Designing a nanobody against a RelE/ParE family toxin

The site on this type II toxin-antitoxin system RelE/ParE family toxin, from Spirochaetota, mixes positively charged lysines and arginines with aromatic and aliphatic side chains. A binder must cover the nonpolar groups while leaving nearby charges and backbone groups with partners or access to water. All structures here are computed, and every effect on binding is a judgment drawn from a predicted interface, not a measurement.

Target sequence: MDILYSEKAVKSMKKIAKGDKKSAQKIIEAIENYANNPNGAFDIKALKGNFGFFKRIRVGNYRIIFDENINVINIYDIKHRQEIYND

Starting nanobody: QVQLVESGGGVVQPGRSLRLSCAASGSIDDILVMGWYRQAPGKQRELVASILVGGGGTNYADSVKGRFTISRDNSKNTMYLQMNSLKPEDTAVYYCYALVLGSSYDDDDELYDYWGQGTQVTVSS

Modelled complex:
């Protein structure tokens, strides 16, 4: 499958790579492994909404927000677990 | 919370053009998709066009393909619908729509729908 990154996803990856290089490498690997074999062992969840079929893959403290069609995976964003504010 | 404000509706003759605008404000960093829906009197609300935030793709209803163009200006957080070759069948209230990724602490992500209040487009002789 071909991989397309949104501008936001590229910006997020650059920020992660500067501050947490090991996580950035794991995230890239997870995206590429999913694109090569989407039936593999991934922490995937479908996101329910009024529009589209978005999914997320969890990698460490990050989650990759994406959708896919027959030959393309679209990476929308890569988010860190919410910054901690006690509730 | 995302607020959506439409503008650009009006009354025009068939064959003319209109450009709708939708300004997004609030927690806009988590918008995944923006789009336009429309609802004619006595009909269900239908998708007209959508655009993936940050590039990638657009989608159009068959009835507007080739006539309508959706676009977005990231610097202004504004979405546009250029409506060319308008027909009486395009008469409707047009609603700006945003699909927003919400997250709770340590929980799964959820998707939320946000709607504008609508702008009237009337195409008549």
């Amino acid at each position: 499958m071909d991989i397309l990154y949104s501008e936001k996803a590229v910006k997020s990856m650059k920020k992660i790579a500067k501050g947490d290089k090991k996580s950035a490498q794991k995230i890239i690997e997870a995206i590429e492994n999913y694109a090569n074999n989407p039936n593999g062992a991934f922490d995937i969840k479908a996101l329910k909404g009024n529009f589209g079929f978005f999914k997320r893959i969890r990698v460490g403290n990050y989650r990759i927000i994406f959708d896919e069609n027959i030959n393309v995976i679209n990476i929308y964003d890569i988010k860190h677990r919410q910054e901690i504010y006690n509730d | 919370q995302v607020q959506l404000v439409e503008s650009g509706g009006g009354v025009v003759q068939p064959g003319r053009s209109l450009r709708l605008s939708c300004a997004a404000s609030g927690s806009i960093d988590d918008i995944l998709v923006m789009g336009w829906y429309r609802q004619a009197p006595g009909k269900q609300r239908e998708l007209v066009a959508s655009i993936l935030v940050g590039g990638g793709g657009t989608n159009y209803a068959d009835s507007v393909k080739g006539r309508f163009t959706i676009s977005r200006d990231n610097s202004k957080n504004t979405m546009y619908l250029q409506m060319n070759s308008l027909k009486p069948e395009d008469t409707a209230v047009y609603y700006c729509y945003a699909l927003v990724l919400g997250s709770s602490y340590d929980d799964d992500d959820e998707l939320y729908d946000y709607w504008g209040q609508g702008t009237q487009v009337t195409v008549s002789s």

Residues are numbered sequentially along each chain, not by an antibody scheme. Each trial alters the current lead, initially the starting nanobody, and is compared with it.

1. L32E + S103P. Binder L32, in CDR1, rests against target F54 and I65, while S103, in CDR3, grazes target R63 and Q82. The pair is predicted to diminish binding, and no reliable pose emerges. Burying a carboxylate against nonpolar residues is probably costly, though proline may also distort the loop.

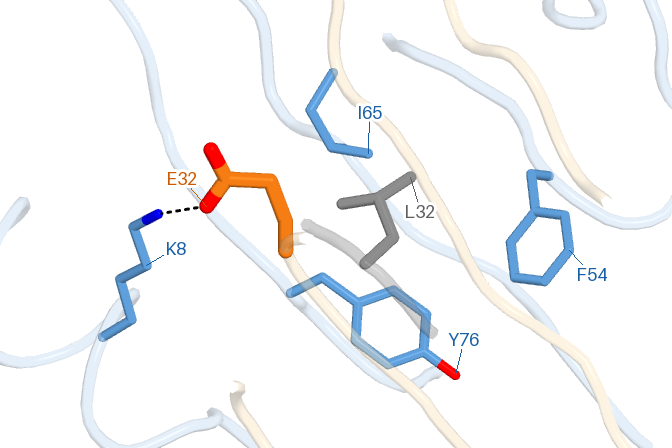
L32E is shown near target F54, I65 and Y76, with the old side chain gray, the new one orange and target residues blue. Only one of the repeated predictions is pictured each time, with dashes for its possible hydrogen bonds; the text counts only contacts that most of the models share.

2. G54N + D109E + L111F. Binder G54, in CDR2, makes a backbone hydrogen bond with target E7. In CDR3, D109 forms a salt bridge with target R63, and L111 lies on target L47, K48 and F54. Together the changes are predicted to diminish binding. The placement is uncertain, so the contacts cannot say which change is responsible.

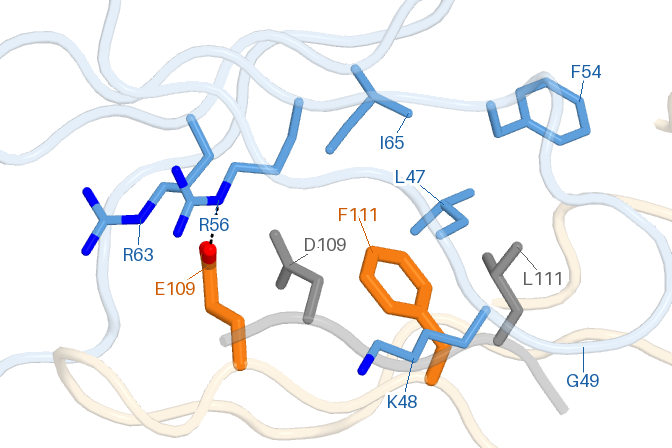
D109E and L111F are shown with target L47, F54, R56 and R63.

3. D113L. Binder D113, in CDR3, sits against target N50. This single change is predicted to diminish binding and leaves no dependable pose. Leucine resembles aspartate in shape but its side chain cannot hydrogen bond, which suggests that this spot prefers a polar group.

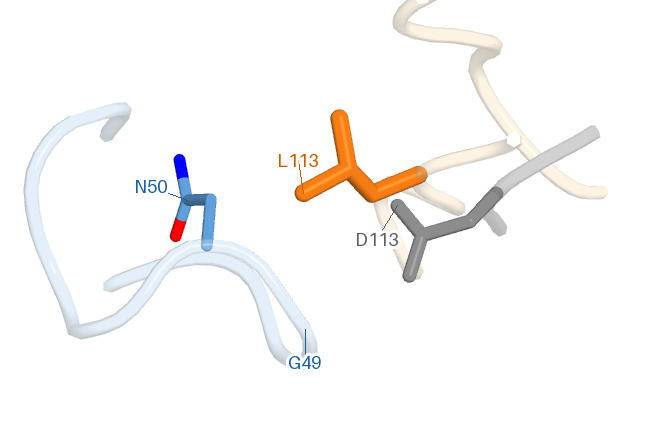
D113L is shown beside target G49 and N50.

4. G54R + Y97R. Binder G54 bonds to the backbone of target E7, and Y97, in CDR3, contacts target F51. The prediction is diminished binding, with no settled placement. Adding positive charges opposite a basic surface may be unfavorable, as may removing an aromatic partner of F51.

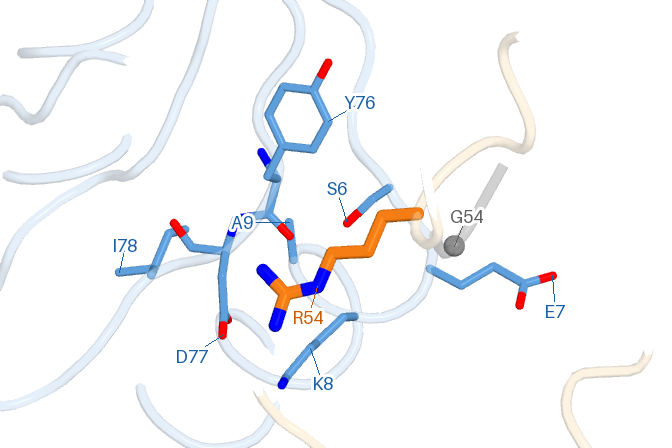
G54R, laid onto the earlier design's pose, is shown near target S6, E7, K8 and Y76.

5. L32I + L101D. Binder L32 covers target F54 and I65, and L101, in CDR3, touches target I65 and K79. Binding is predicted to diminish, and the complex cannot be modelled with confidence. Aspartate might suit K79 but is a poor neighbor for I65, and isoleucine's different branching may matter too.

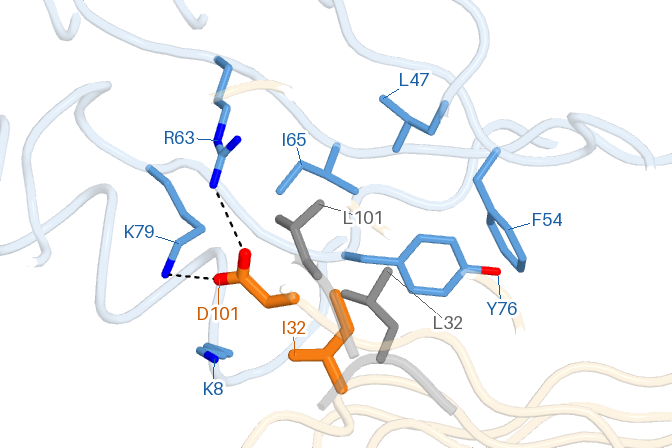
L101D and L32I are shown with target F54, I65 and K79.

6. D107G + L111A. In the binder's CDR3, D107 only brushes target R63, while L111 contacts target L47, K48 and F54. The pair is predicted to boost binding and gives the new lead. A111 keeps the L47 contact, and G107 has no steady partner. Binder L101 gains target L47, D109 gains R56, and D29 makes a backbone hydrogen bond to K79, although binder Y105 leaves target I84. Smaller residues may let the loop settle more comfortably.

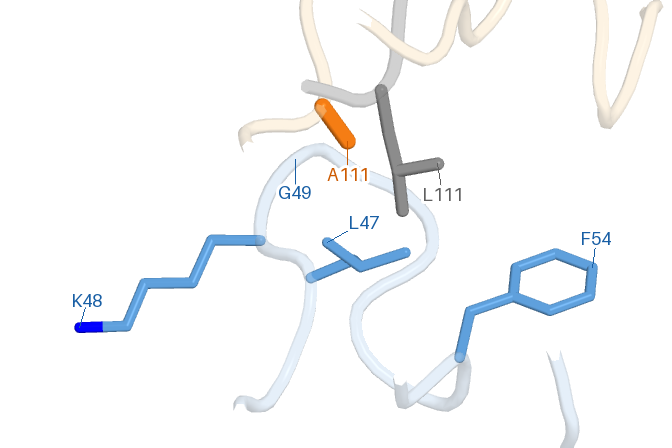
L111A is shown with target L47, K48, G49 and F54.

7. L32Y + S104A. Binder L32 now lies on target F54 and Y76, with a backbone hydrogen bond to Y76. S104, in CDR3, has no lasting target contact. These changes are predicted to diminish binding sharply, and no reliable pose remains. Tyrosine may be too bulky here, though S104 could matter to the loop's shape.

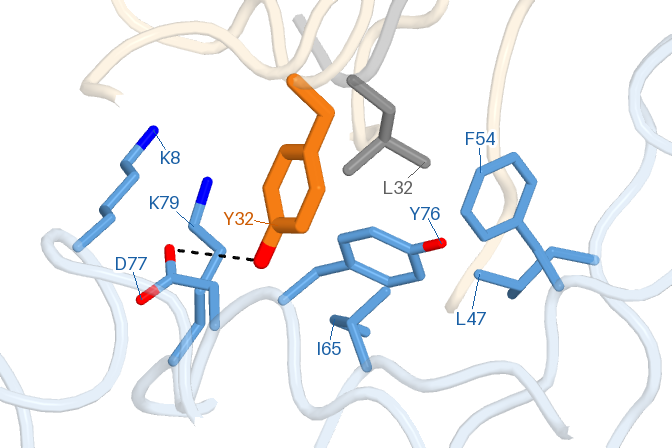
L32Y is shown among target F54, I65 and Y76.

8. G102M + S103W. In the binder's CDR3, G102 grazes target I84 and S103 rests on target Y85. Enlarging both is predicted to diminish binding. No trustworthy pose is available, but crowding or the loss of glycine's flexibility is a plausible cause.

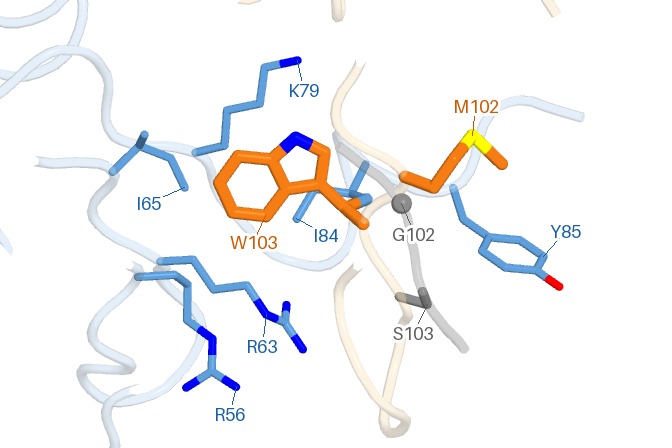
S103W and G102M are shown near target R63, I84 and Y85.

9. D109N + D113W. Binder D109 forms salt bridges with target R56, R58 and R63 and a backbone hydrogen bond to K45. D113 hydrogen bonds to the backbone of target N50. The combination is predicted to diminish binding greatly, leaving the placement uncertain. Both carboxylates disappear at once, so neither loss can be blamed alone, although the result agrees with trial 3 on D113.

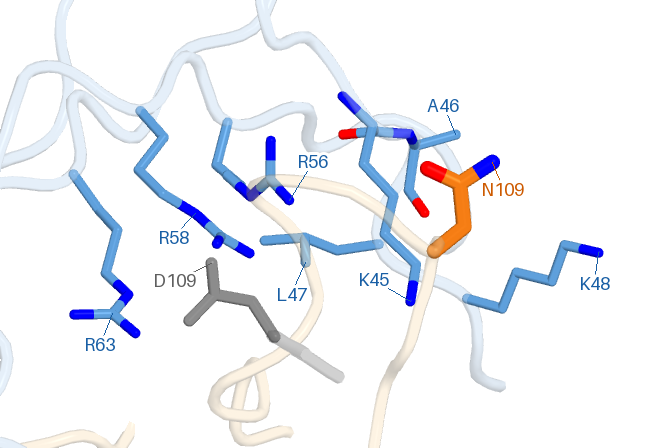
D109N, laid onto the earlier design's pose, is shown with target K45, R56, R58 and R63.

10. V53M + S103T. Binder V53, in CDR2, lightly touches target Y76, and S103 rests on target Y85. A boost in binding is predicted, and this variant becomes the current lead. M53 makes a backbone hydrogen bond to Y76, while T103 bonds to the backbone of target Q82 and contacts I84. Threonine offers a methyl group alongside its hydroxyl, which may suit these mixed surroundings, but either change could supply the gain.

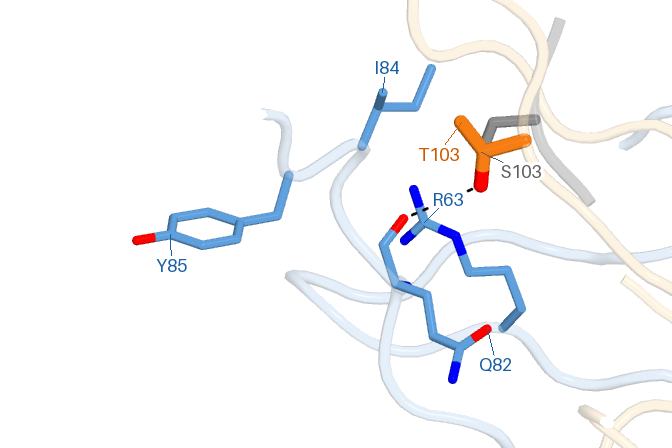
S103T is shown with target Q82, I84 and Y85.

11. G54E. The backbone of binder G54 now hydrogen bonds to target Y76. Glutamate here is predicted to diminish binding steeply, and the model finds no convincing pose. A carboxylate pressed against this part of the target may lose water without gaining a good partner.

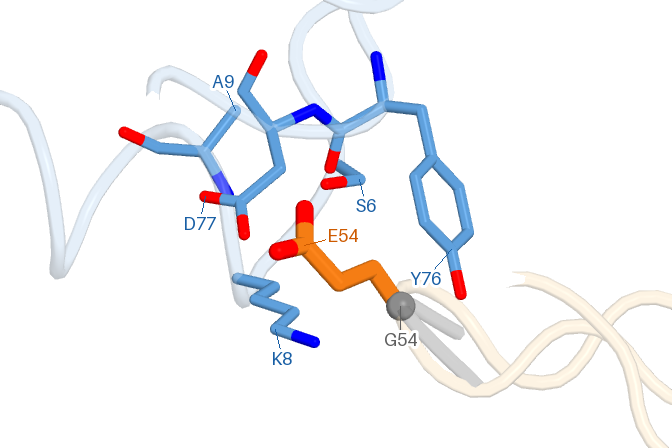
G54E, laid onto the earlier design's pose, is shown near target S6, K8, Y76 and D77.

12. G54D. A shorter acid replaces the same binder glycine beside target Y76. This too is predicted to diminish binding greatly, with no reliable pose. Since the two acids fare alike, charge or polarity is a likelier problem than length.

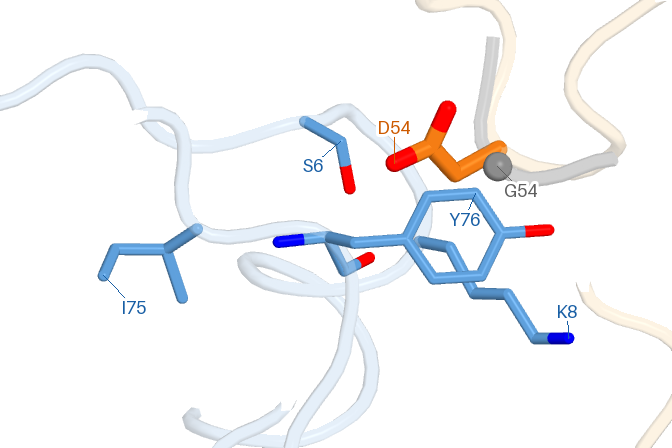
G54D, laid onto the earlier design's pose, is shown near target S6, I75 and Y76.

13. G54D + A111L. Binder G54 bonds to target Y76, and A111 touches target L47. Binding is predicted to diminish severely, again without a settled complex. G54D alone has a large effect, so this shows only that restoring leucine does not rescue it.

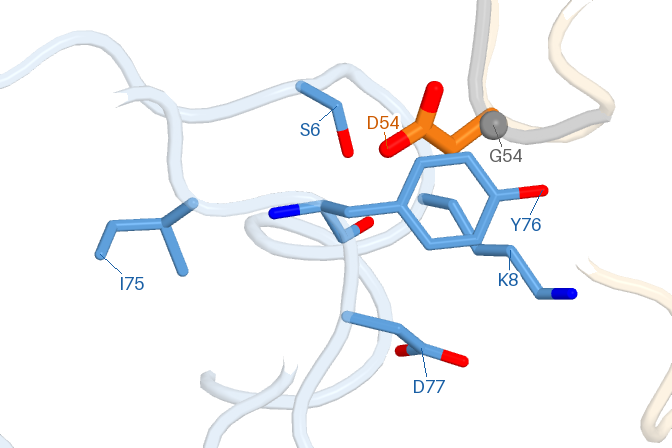
G54D, laid onto the earlier design's pose, is shown with target K8, Y76 and D77.

14. V33T + L99F + G107A. Binder V33, in CDR1, and L99, in CDR3, both contact target F51 and F54, while G107 makes a backbone hydrogen bond to target R81. The set is predicted to diminish binding markedly. F99 spreads onto target L47, K48 and G49, but T33 loses F54 and A107 merely grazes R63. Binder D29 and L32 also lose their backbone bonds to target K79 and Y76. These losses may outweigh the new contacts, including a backbone bond from binder G102 to target R63.

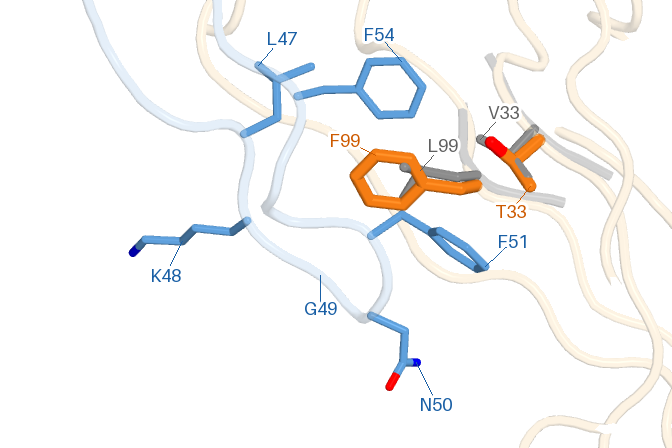
L99F and V33T are shown with target L47, K48, F51 and F54.

15. L52K + G54F + D109V. Binder L52, in CDR2, touches target F54, G54 bonds to target Y76, and D109 pairs with target R56, R58 and R63. The combination is predicted to boost binding greatly and takes over as the lead. Binder K52 contacts target F53 and forms a salt bridge with D67. Binder F54 retains the backbone bond and lies across target L4, Y5, S6, N74, I75 and Y76. V109 rests against target R56, R63, I65 and K79. Elsewhere, binder D30 gains a salt bridge with target K8 but nears the like-charged D77, and several backbone bonds are lost. Broader nonpolar burial and the new ion pairs probably help, though no change is isolated. Position 54 evidently has room for a ring, and a charge at 109 is dispensable in this setting.

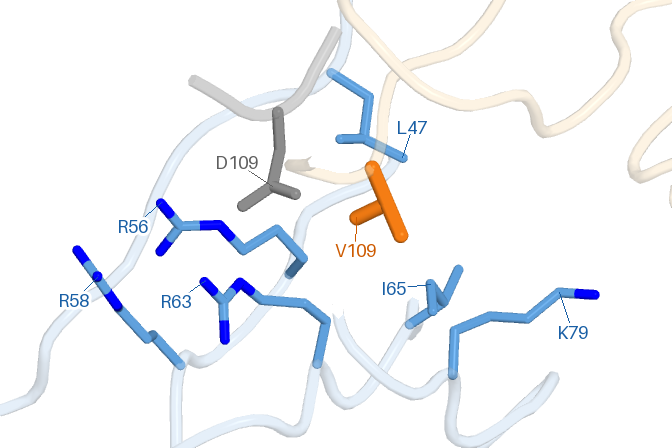
D109V is shown among target R56, R63, I65 and K79.

16. L99Y. Binder L99 contacts target F54. Tyrosine is predicted to boost binding and is carried forward. Y99 lies against target K48, G49, F51 and F54 and hydrogen bonds to the backbone of K48 and F51. Binder Y37, in the framework, also gains a hydrogen bond to target N50. The ring probably fills the space while its hydroxyl satisfies the loop's backbone, which the phenylalanine of trial 14 could not do.

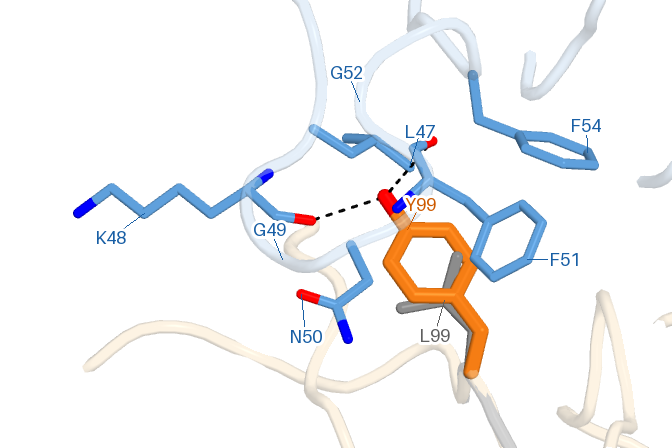
L99Y is shown with target K48, G49, F51 and F54.

17. F54Y + L101Y. Binder F54 covers the target patch around L4, Y5 and Y76, and L101 touches target I65. The two tyrosines are predicted to diminish binding. Y101 gains hydrogen bonds to target K8 and D77, but Y54 keeps only S6 and Y76, and binder D30 loses its salt bridge with target K79. The hydroxyl at 54 may fit poorly, or the larger residue at 101 may shift the interface.

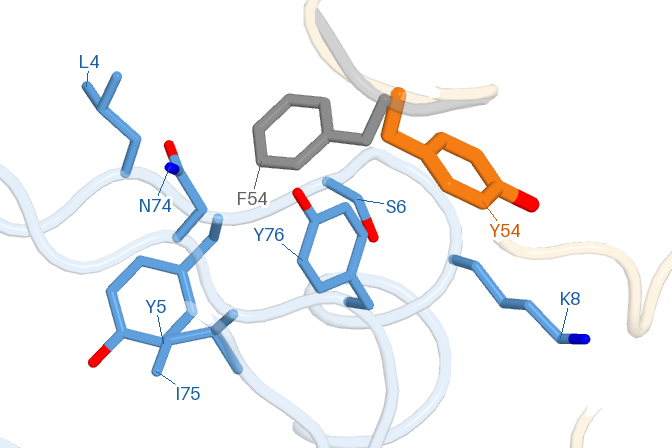
F54Y is shown with target L4, Y5, S6, I75 and Y76.

18. A111Y. Binder A111 touches target L47. On its own, the change is predicted to diminish binding. Y111 extends to target K48 and G49, but binder E110 loses its contact and hydrogen bond with K48, and D113 leaves G49. Despite gains elsewhere, the ring appears to displace useful neighbors, consistent with the preference for a small residue suggested by trial 6.

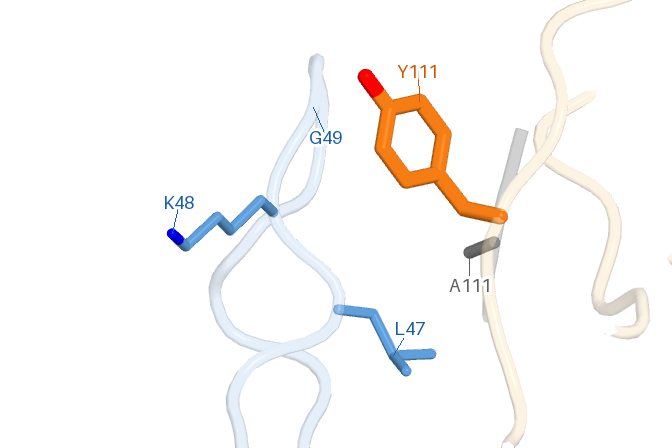
A111Y is shown beside target L47, K48 and G49.

19. Y99S. Binder Y99 contacts target K48, G49, F51 and F54 and bonds to that loop's backbone. With serine, binding is predicted to diminish. S99 has no steady target contact, and binder L32 loses target I65. A hydroxyl apparently needs the ring's reach and surface to be useful here.

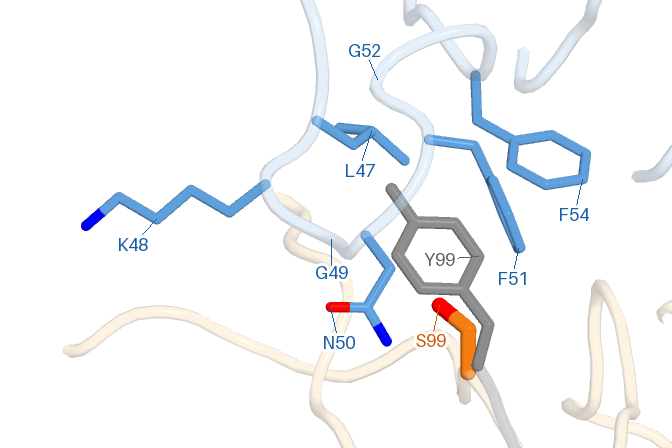
Y99S is shown with target K48, G49, F51 and F54.

The best design overall comes from trial 16 and carries L52K + V53M + G54F + L99Y + S103T + D107G + D109V + L111A. Its interface is modelled with confidence, and it is predicted to bind far better than the starting nanobody.

Final sequence: QVQLVESGGGVVQPGRSLRLSCAASGSIDDILVMGWYRQAPGKQRELVASIKMFGGGTNYADSVKGRFTISRDNSKNTMYLQMNSLKPEDTAVYYCYAYVLGTSYDGDVEAYDYWGQGTQVTVSS

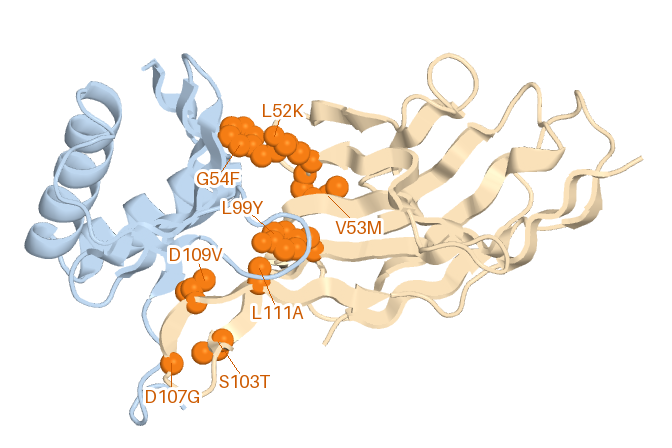
The final complex is shown with the target pale blue, the binder pale orange and side chains that differ from the start as orange spheres.

The predictions favor a binder that covers the target's nonpolar patches and pairs with the charges around them. Target F51, F54 and I65 are met by binder L32, V33, Y97, L101 and, most clearly, tyrosine at 99, which also bonds to the target backbone. The patch from target L4 to S6 and N74 to Y76 suits phenylalanine at binder 54. Valine at 109 fits beside target I65 and the long basic side chains nearby. The support for these last two choices comes from a combined change.

Among the polar contacts, binder D30 pairs with target K8 and K79, D108 with R56 and R63, E110 with K45, and K52 with D67, while D113 bonds to the backbone of target N50.

The predictions argue against acids at binder 54, a large ring at 111 and serine at 99, and against a nonpolar replacement for D113. Less certainly, they discourage replacing L32 or enlarging 102 and 103 together. Added bulk is favored where it covers open target surface without displacing a neighbor's contacts.